# Side-chain swaps in a minibinder for a DUF4364 family protein

The starting design was a three-helix, 66-residue minibinder, modelled against a mostly helical face of a DUF4364 family protein from a Candidatus Bathyarchaeota archaeon.

Target sequence: MFMGRSYRSKYDIIADILEAAINGTKKTRIMHMANVNYHSFCKYFNMLLEDGLIAEIKDENGEVIYRTTEAGIEHLKMFSRFLSRMKKASEKNDF

Starting binder sequence: DSISAEFLREELPRFGDPDLFRALFREAFGEMIAEARREGRERIERALRLTLRIMEEVVEEARAAQ

Structure prediction before any mutation:
């Protein structure tokens, strides 16, 4: 049986959100960079806020922005390393 | 840590083999935990151990459902 590969996983979306907010930016910019439908973005973005992986802060002008926390950066690193290992194991095993 | 659990519940079925998934996860996270410990990063080490515990629970849920 042929099994197609998913184009984008939940982790890909989560990682894109975290990466977009590393230097701090507005929510709308993060949503654009994540390139995902509104409902999915809101779900993951709110979960990231609740888990403390992204923080709401104020910039120098008092505007609300969002920045990936130290915990968010480490979450990104740990899952990226794990997924790389999973990919290698899949390739080694012929598929 | 709700996002870790949701992520792992999605990835485990896609991977297929829960025992191999667990082994790869333990290996990767074990290395990261050791790094965090060597660097004195206690908060990071705790987060990694929590994520590892969540992975164990997700795998057990999947095995119990079989």
């Amino acid at each position: 049986m042929f099994m197609g590969r998913s184009y984008r996983s939940k982790y890909d979306i989560i990682a894109d959100i975290l990466e977009a907010a590393i230097n701090g930016t507005k929510k709308t910019r993060i949503m654009h960079m994540a390139n995902v439908n509104y409902h999915s973005f809101c779900k993951y973005f709110n979960m990231l806020l609740e888990d403390g992986l992204i923080a709401e802060i104020k910039d120098e002008n008092g505007e609300v922005i969002y920045r990936t926390t130290e915990a968010g950066i480490e979450h990104l690193k740990m899952f990226s390393r794990f997924l790389s290992r999973m990919k290698k194991a899949s390739e080694k095993n012929d598929f | 840590d709700s996002i870790s659990a949701e992520f792992l519940r999605e990835e485990l079925p896609r991977f297929g083999d829960p025992d191999l998934f667990r082994a790869l996860f333990r290996e990767a996270f074990g290395e990261m935990i050791a790094e965090a410990r060597r660097e004195g990063r206690e908060r990071i080490e705790r987060a990694l151990r929590l994520t590892l515990r969540i992975m164990e629970e997700v795998v057990e849920e999947a095995r119990a459902a079989q």

Binder helix 1 lay across target Tyr11, Ile14, Met47 and Phe79, with polar links to target Lys10, Lys43 and Asp51. Helix 2 covered target Met78, Phe82 and Met86, and its glutamates paired with target Arg81 and Arg85. Helix 3 rested against target Glu74, Met78 and Phe79.

All structures and binding effects here are predictions, and experiments might disagree. Each mutant was made from, and compared with, the incumbent, meaning the best design up to that point.

## 1. Glu6 to Gln

Swapping binder Glu6 to Gln ranked worse. The glutamate had formed salt bridges with target Lys10 and Lys43 and touched Met47. Glutamine has a similar shape but no charge, so losing those pairs was a likely cause, although the mutant could not be placed reliably.

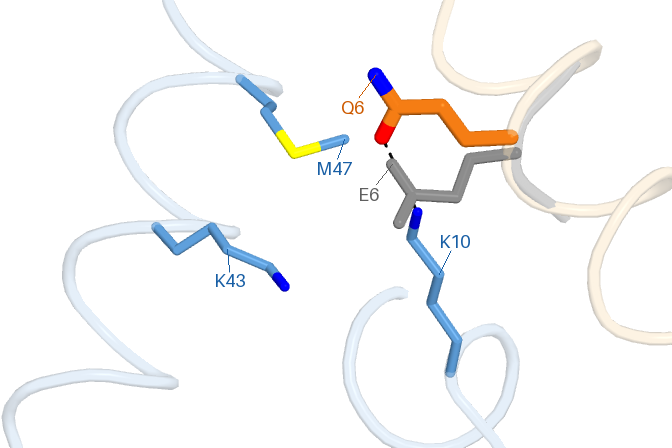
Glu6 to Gln, with the old side chain in gray, the new one in orange, and target Lys10, Lys43 and Met47 in blue. In every panel, a dashed line is a polar contact in that particular model; a bond that most other predictions lack is treated as absent in the text.

## 2. Leu24 to Arg and Glu31 to His

The predicted effect of Leu24 to Arg with Glu31 to His was negative. On binder helix 2, Leu24 had met target Met86 and Ala89, and Glu31 had paired with target Arg85. The mutant's position was uncertain. Both swaps made the helix less negative beside the target's arginines, and either could have been responsible.

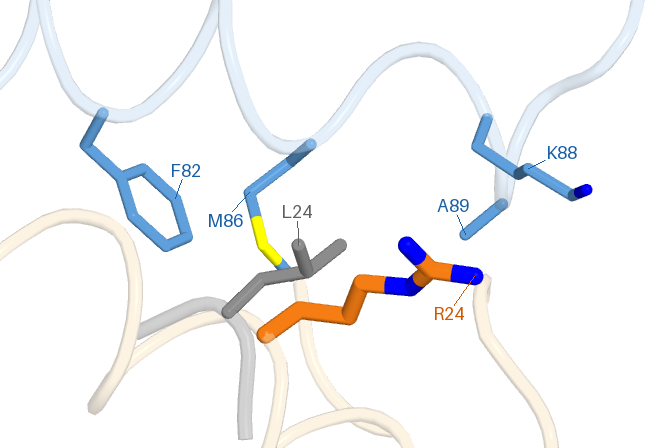
Leu24 to Arg, with target Phe82, Met86, Lys88 and Ala89.

## 3. Leu8 to Phe

Leu8 to Phe was predicted to be damaging. This helix 1 leucine had no consistent target partner, and the mutant gave no dependable arrangement, so the contacts did not explain the result.

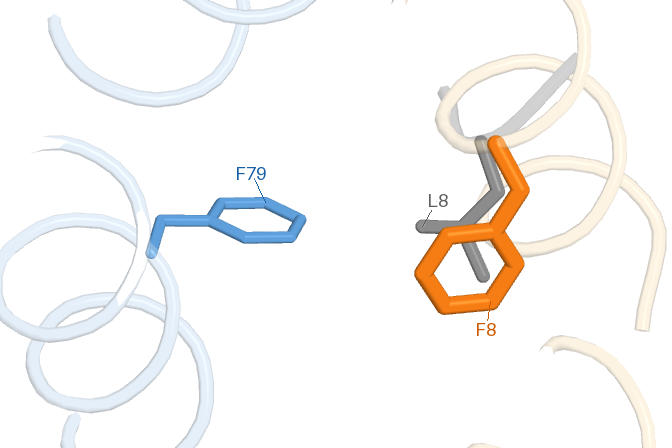
Leu8 to Phe, shown with target Phe79.

## 4. Phe15 to Trp and Phe25 to Tyr

The mutant combining Phe15 to Trp and Phe25 to Tyr ranked worse. Binder Phe15 had rested on target Met86, and binder Phe25 on target Phe82. Larger rings bearing polar groups may have suited this nonpolar patch poorly, but the new contacts were unresolved and neither swap was tested alone.

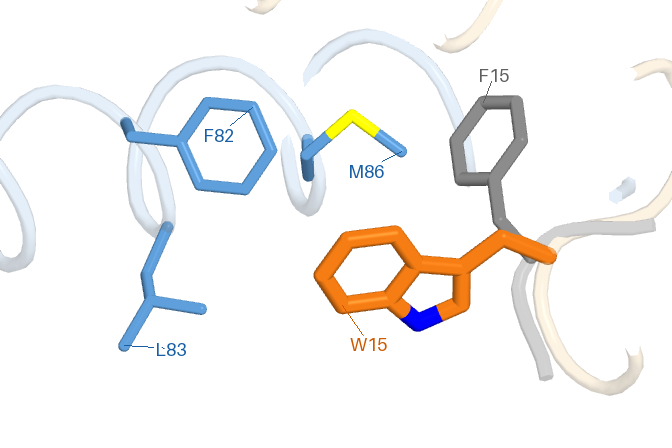
Phe15 to Trp, with target Phe82, Leu83 and Met86.

## 5. Thr51 to Asn

Thr51 to Asn ranked far better, and this mutant became the incumbent. On binder helix 3, threonine had touched target Met78 and Phe79, whereas asparagine touched only Phe79. That change did not explain so large a gain. Removing a side chain branched next to the backbone may have let the helices settle differently.

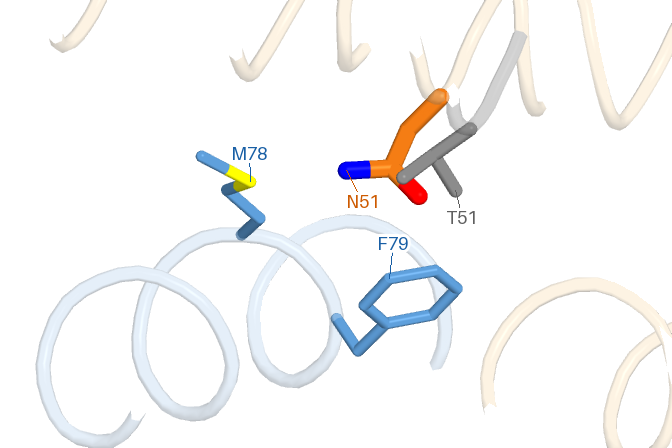
Thr51 to Asn, with target Met78 and Phe79.

## 6. Phe25 to Arg

Phe25 to Arg had a strongly negative predicted effect. In the incumbent, this helix 2 ring lay against target Phe79 and Phe82. No trustworthy placement emerged for the mutant, plausibly because a charged group is costly to bury among aromatic rings.

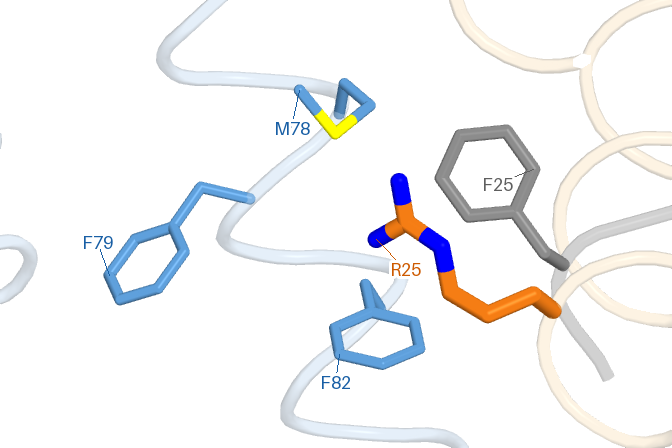
Phe25 to Arg, with target Met78, Phe79 and Phe82.

## 7. Glu31 to Asn

Changing Glu31 to Asn ranked far worse. From helix 2, the glutamate had bridged target Arg81 and Arg85. The shorter, neutral asparagine kept no lasting contact, and binder Ala28 also lost touch with target Arg85. This suggested that the arginine pair called for negative charge, enough reach, or both.

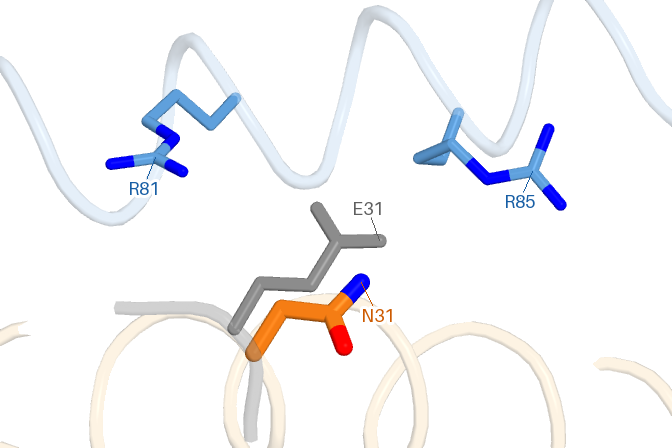
Glu31 to Asn, with target Arg81 and Arg85.

## 8. Glu27 to Tyr

Glu27 to Tyr was predicted to be severely damaging. This helix 2 glutamate had lain along target Arg85 and formed a salt bridge with it. Tyrosine cannot supply that charge, which may explain the result, though the mutant's own binding geometry remained unclear.

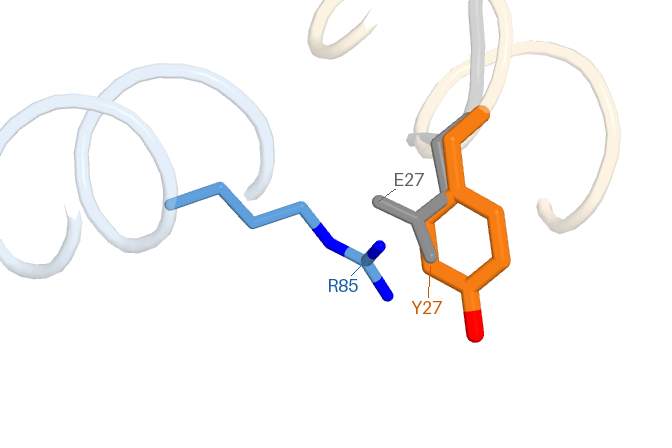
Glu27 to Tyr near target Arg85, with the mutant overlaid on the earlier design's pose.

## 9. Ser4 to Val and Leu24 to Ile

Together, Ser4 to Val and Leu24 to Ile ranked worse. Binder Ser4 had only grazed target His75 and Phe79, while valine settled against Phe79. Binder Ile24 kept leucine's contacts with target Met86 and Ala89 and added Phe82 and Arg85. Elsewhere, binder Arg41 gained a salt bridge to target Glu74, and binder Leu8 lost target Phe79.

Broader contact therefore did not mean a better rank. Both new side chains are β-branched, which helices tend to disfavor, but the cause remained open.

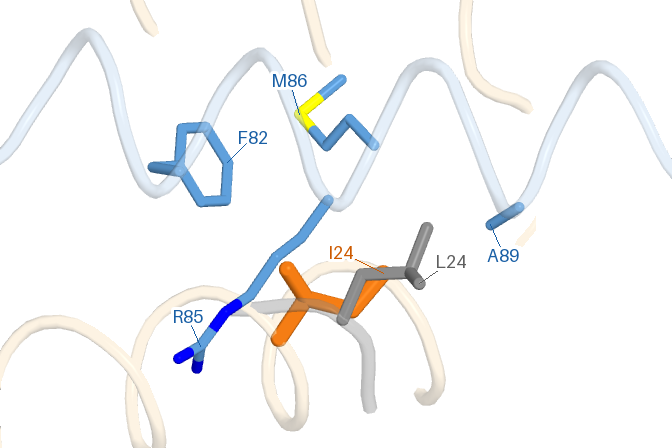
Leu24 to Ile, with target Phe82, Arg85, Met86 and Ala89.

## 10. Phe15 to Ser

For Phe15 to Ser, the predicted effect was strongly negative. The helix 1 ring had covered target Met86. Small, polar serine probably left that methionine exposed, although the modelled complex was too uncertain to confirm this.

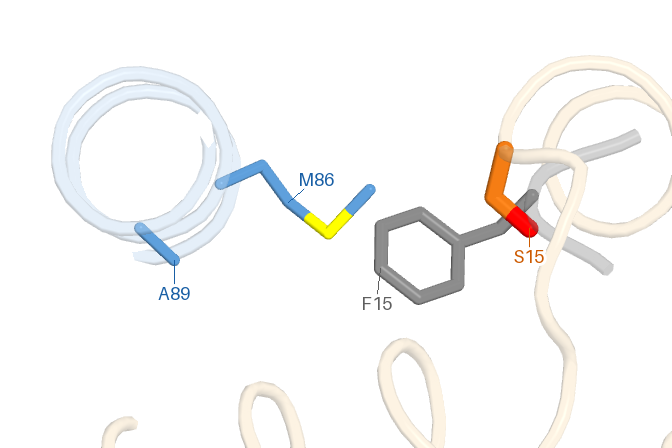
Phe15 to Ser, with target Met86 and Ala89.

## 11. Leu8 to Ile and Met32 to Gln

Pairing Leu8 to Ile with Met32 to Gln ranked far worse. In the incumbent, binder Leu8 touched target Phe79, and binder Met32 lay against target Met78 and Arg81. The mutant could not be positioned with confidence. Altered branching on helix 1 or a polar amide beside target Met78 could each have disturbed the fit.

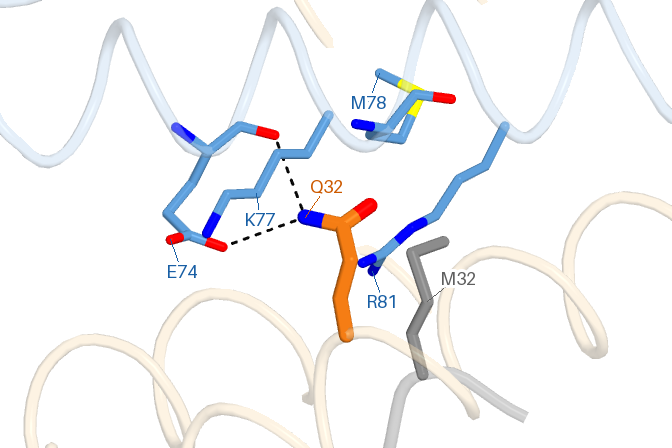
Met32 to Gln, with target Glu74, Lys77, Met78 and Arg81.

## 12. Glu6 to Asp

Glu6 to Asp was predicted to be highly damaging. The incumbent's glutamate paired with target Lys43 and leaned on Met47. Aspartate lost the salt bridge and only brushed target Lys10 and Met47. Taken with the glutamine mutant, this implied that the position needed both charge and length.

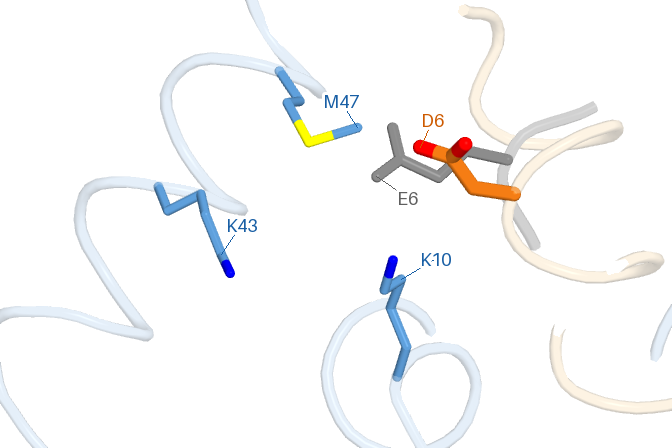
Glu6 to Asp, with target Lys10, Lys43 and Met47.

## 13. Ile3 to Val and Ala28 to Val

Ile3 to Val with Ala28 to Val had a positive predicted effect, and both swaps joined Asn51 in the incumbent. Binder Val3 retained contacts with target Ile14, Met47 and Asp51, including the backbone hydrogen bond to Asp51, and added target Leu48. Binder Val28 kept target Phe82 and Arg85 and also reached Arg81, while binder Leu24 gained target Phe82.

Trimming helix 1 and filling out helix 2 may have seated the binder more closely, but neither swap could be credited separately.

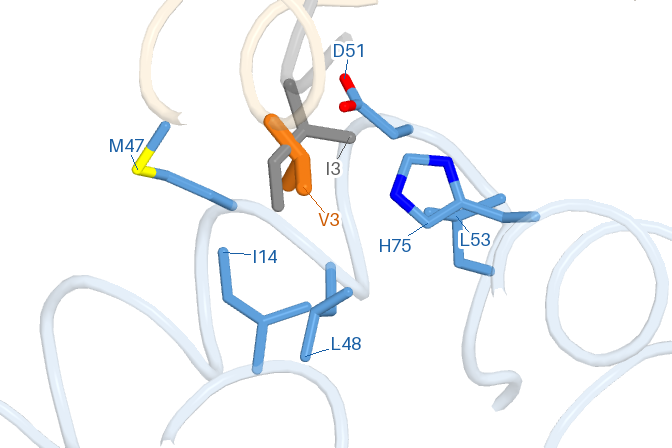
Ile3 to Val, with target Ile14, Met47, Leu48, Asp51, Leu53 and His75.

## 14. Phe7 to Ile

Phe7 to Ile was predicted to be highly advantageous and was carried forward. The helix 1 ring had contacted target Tyr11, Phe79, Phe82 and Leu83, whereas isoleucine met Tyr11, Ile14 and Phe79. Binder Ser4 gained a hydrogen bond to target His75 and binder Glu11 reached target Met86, though binder Phe25 lost target Phe79. The smaller side chain may have allowed a better fit along the whole helix.

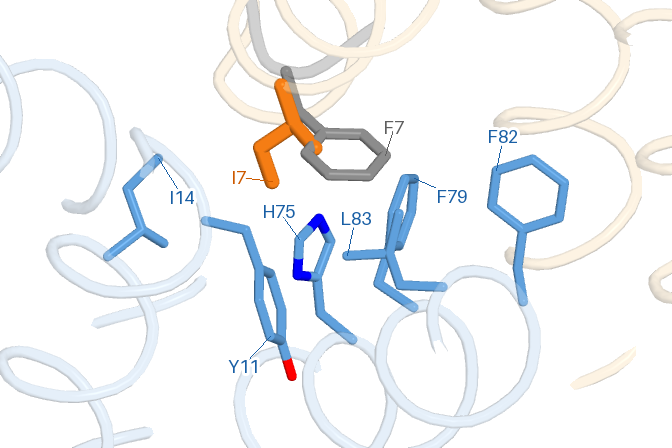
Phe7 to Ile, with target Tyr11, Ile14, His75, Phe79, Phe82 and Leu83.

## 15. Phe25 to Met

The Phe25 to Met mutant ranked worse. Methionine still touched target Phe82, as the ring had, but neighboring binder Leu24 lost its contact with that residue. A flexible chain may have supported this patch less well than a flat, rigid ring.

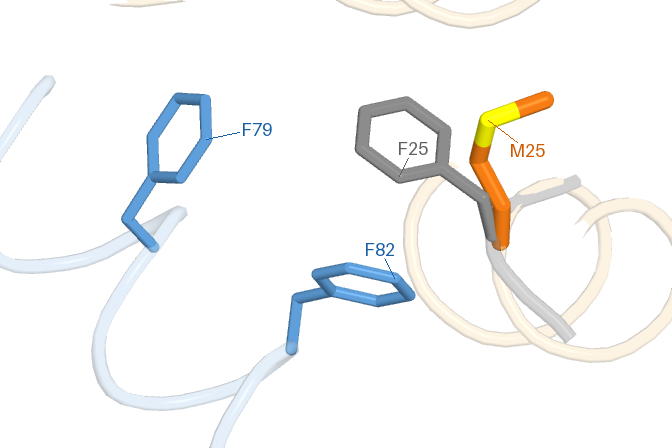
Phe25 to Met, with target Phe79 and Phe82.

## 16. Glu35 to Trp

Glu35 to Trp ranked about the same, and the incumbent stayed. The helix 2 salt bridge to target Arg81 disappeared, and tryptophan found no regular partner. Binder Arg43 gained a salt bridge to target Glu74, so either that compensated or the original pair had mattered little.

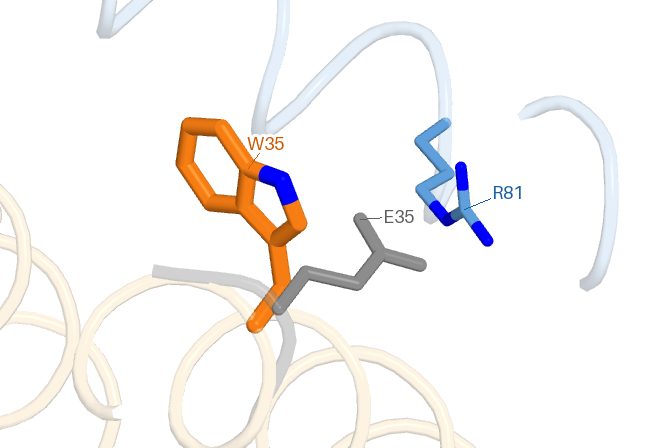
Glu35 to Trp, shown with target Arg81.

## 17. Ile44 to Val

Ile44 to Val was predicted to be tolerated, with essentially no change in rank, and was not kept. Both side chains touched target Glu74 from helix 3, suggesting that isoleucine's extra carbon contributed little.

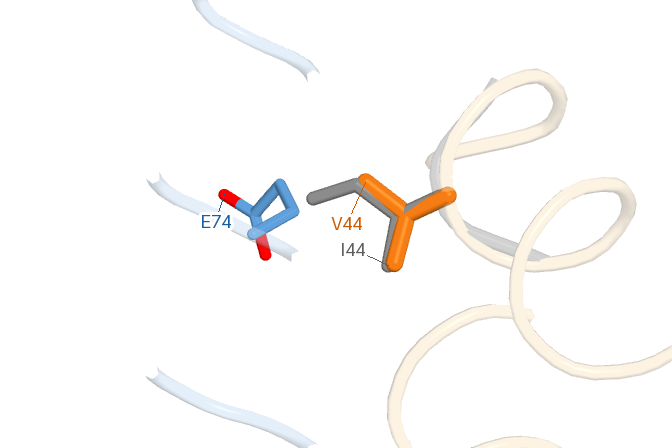
Ile44 to Val, shown with target Glu74.

## The top-ranked design

Mutant 14 was the best overall, carrying Ile3 to Val, Phe7 to Ile, Ala28 to Val and Thr51 to Asn. It ranked far better than the start, and its interface was predicted with confidence.

Final binder sequence: DSVSAEILREELPRFGDPDLFRALFREVFGEMIAEARREGRERIERALRLNLRIMEEVVEEARAAQ

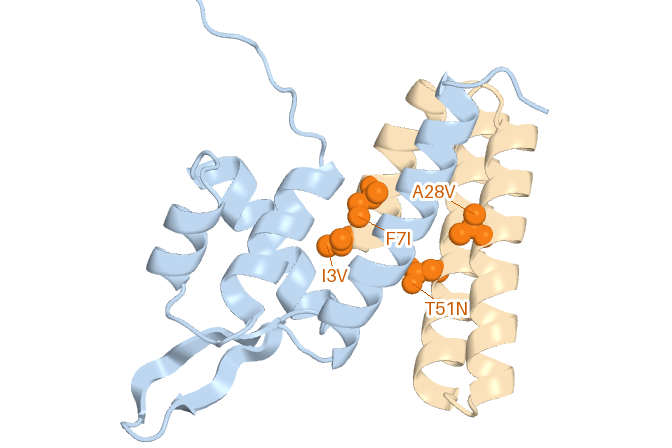
The final complex, with the target in pale blue, the binder in pale orange and side chains that differ from the start as orange spheres.

## What this target wants from a binder

The predictions favored compact nonpolar side chains where binder helix 1 met target Tyr11, Ile14 and Phe79, with isoleucine well ahead of phenylalanine at position 7. Valines at binder positions 3 and 28 were favored as a pair. Binder Asn51, beside target Phe79, was strongly preferred to threonine for reasons that stayed unclear. Over target Met86 and Phe82, phenylalanine was the best residue tried at binder positions 15 and 25.

Around this core, the predictions favored glutamate at binder position 6, facing target Lys10 and Lys43, and at positions 27 and 31, facing the target's Arg81 and Arg85 patch. Binder positions 35 and 44 each accepted the one swap tried. The changes to avoid, by these predictions, were shortening or neutralizing the three key glutamates and replacing the rings at positions 15 and 25 with small polar, charged or flexible side chains.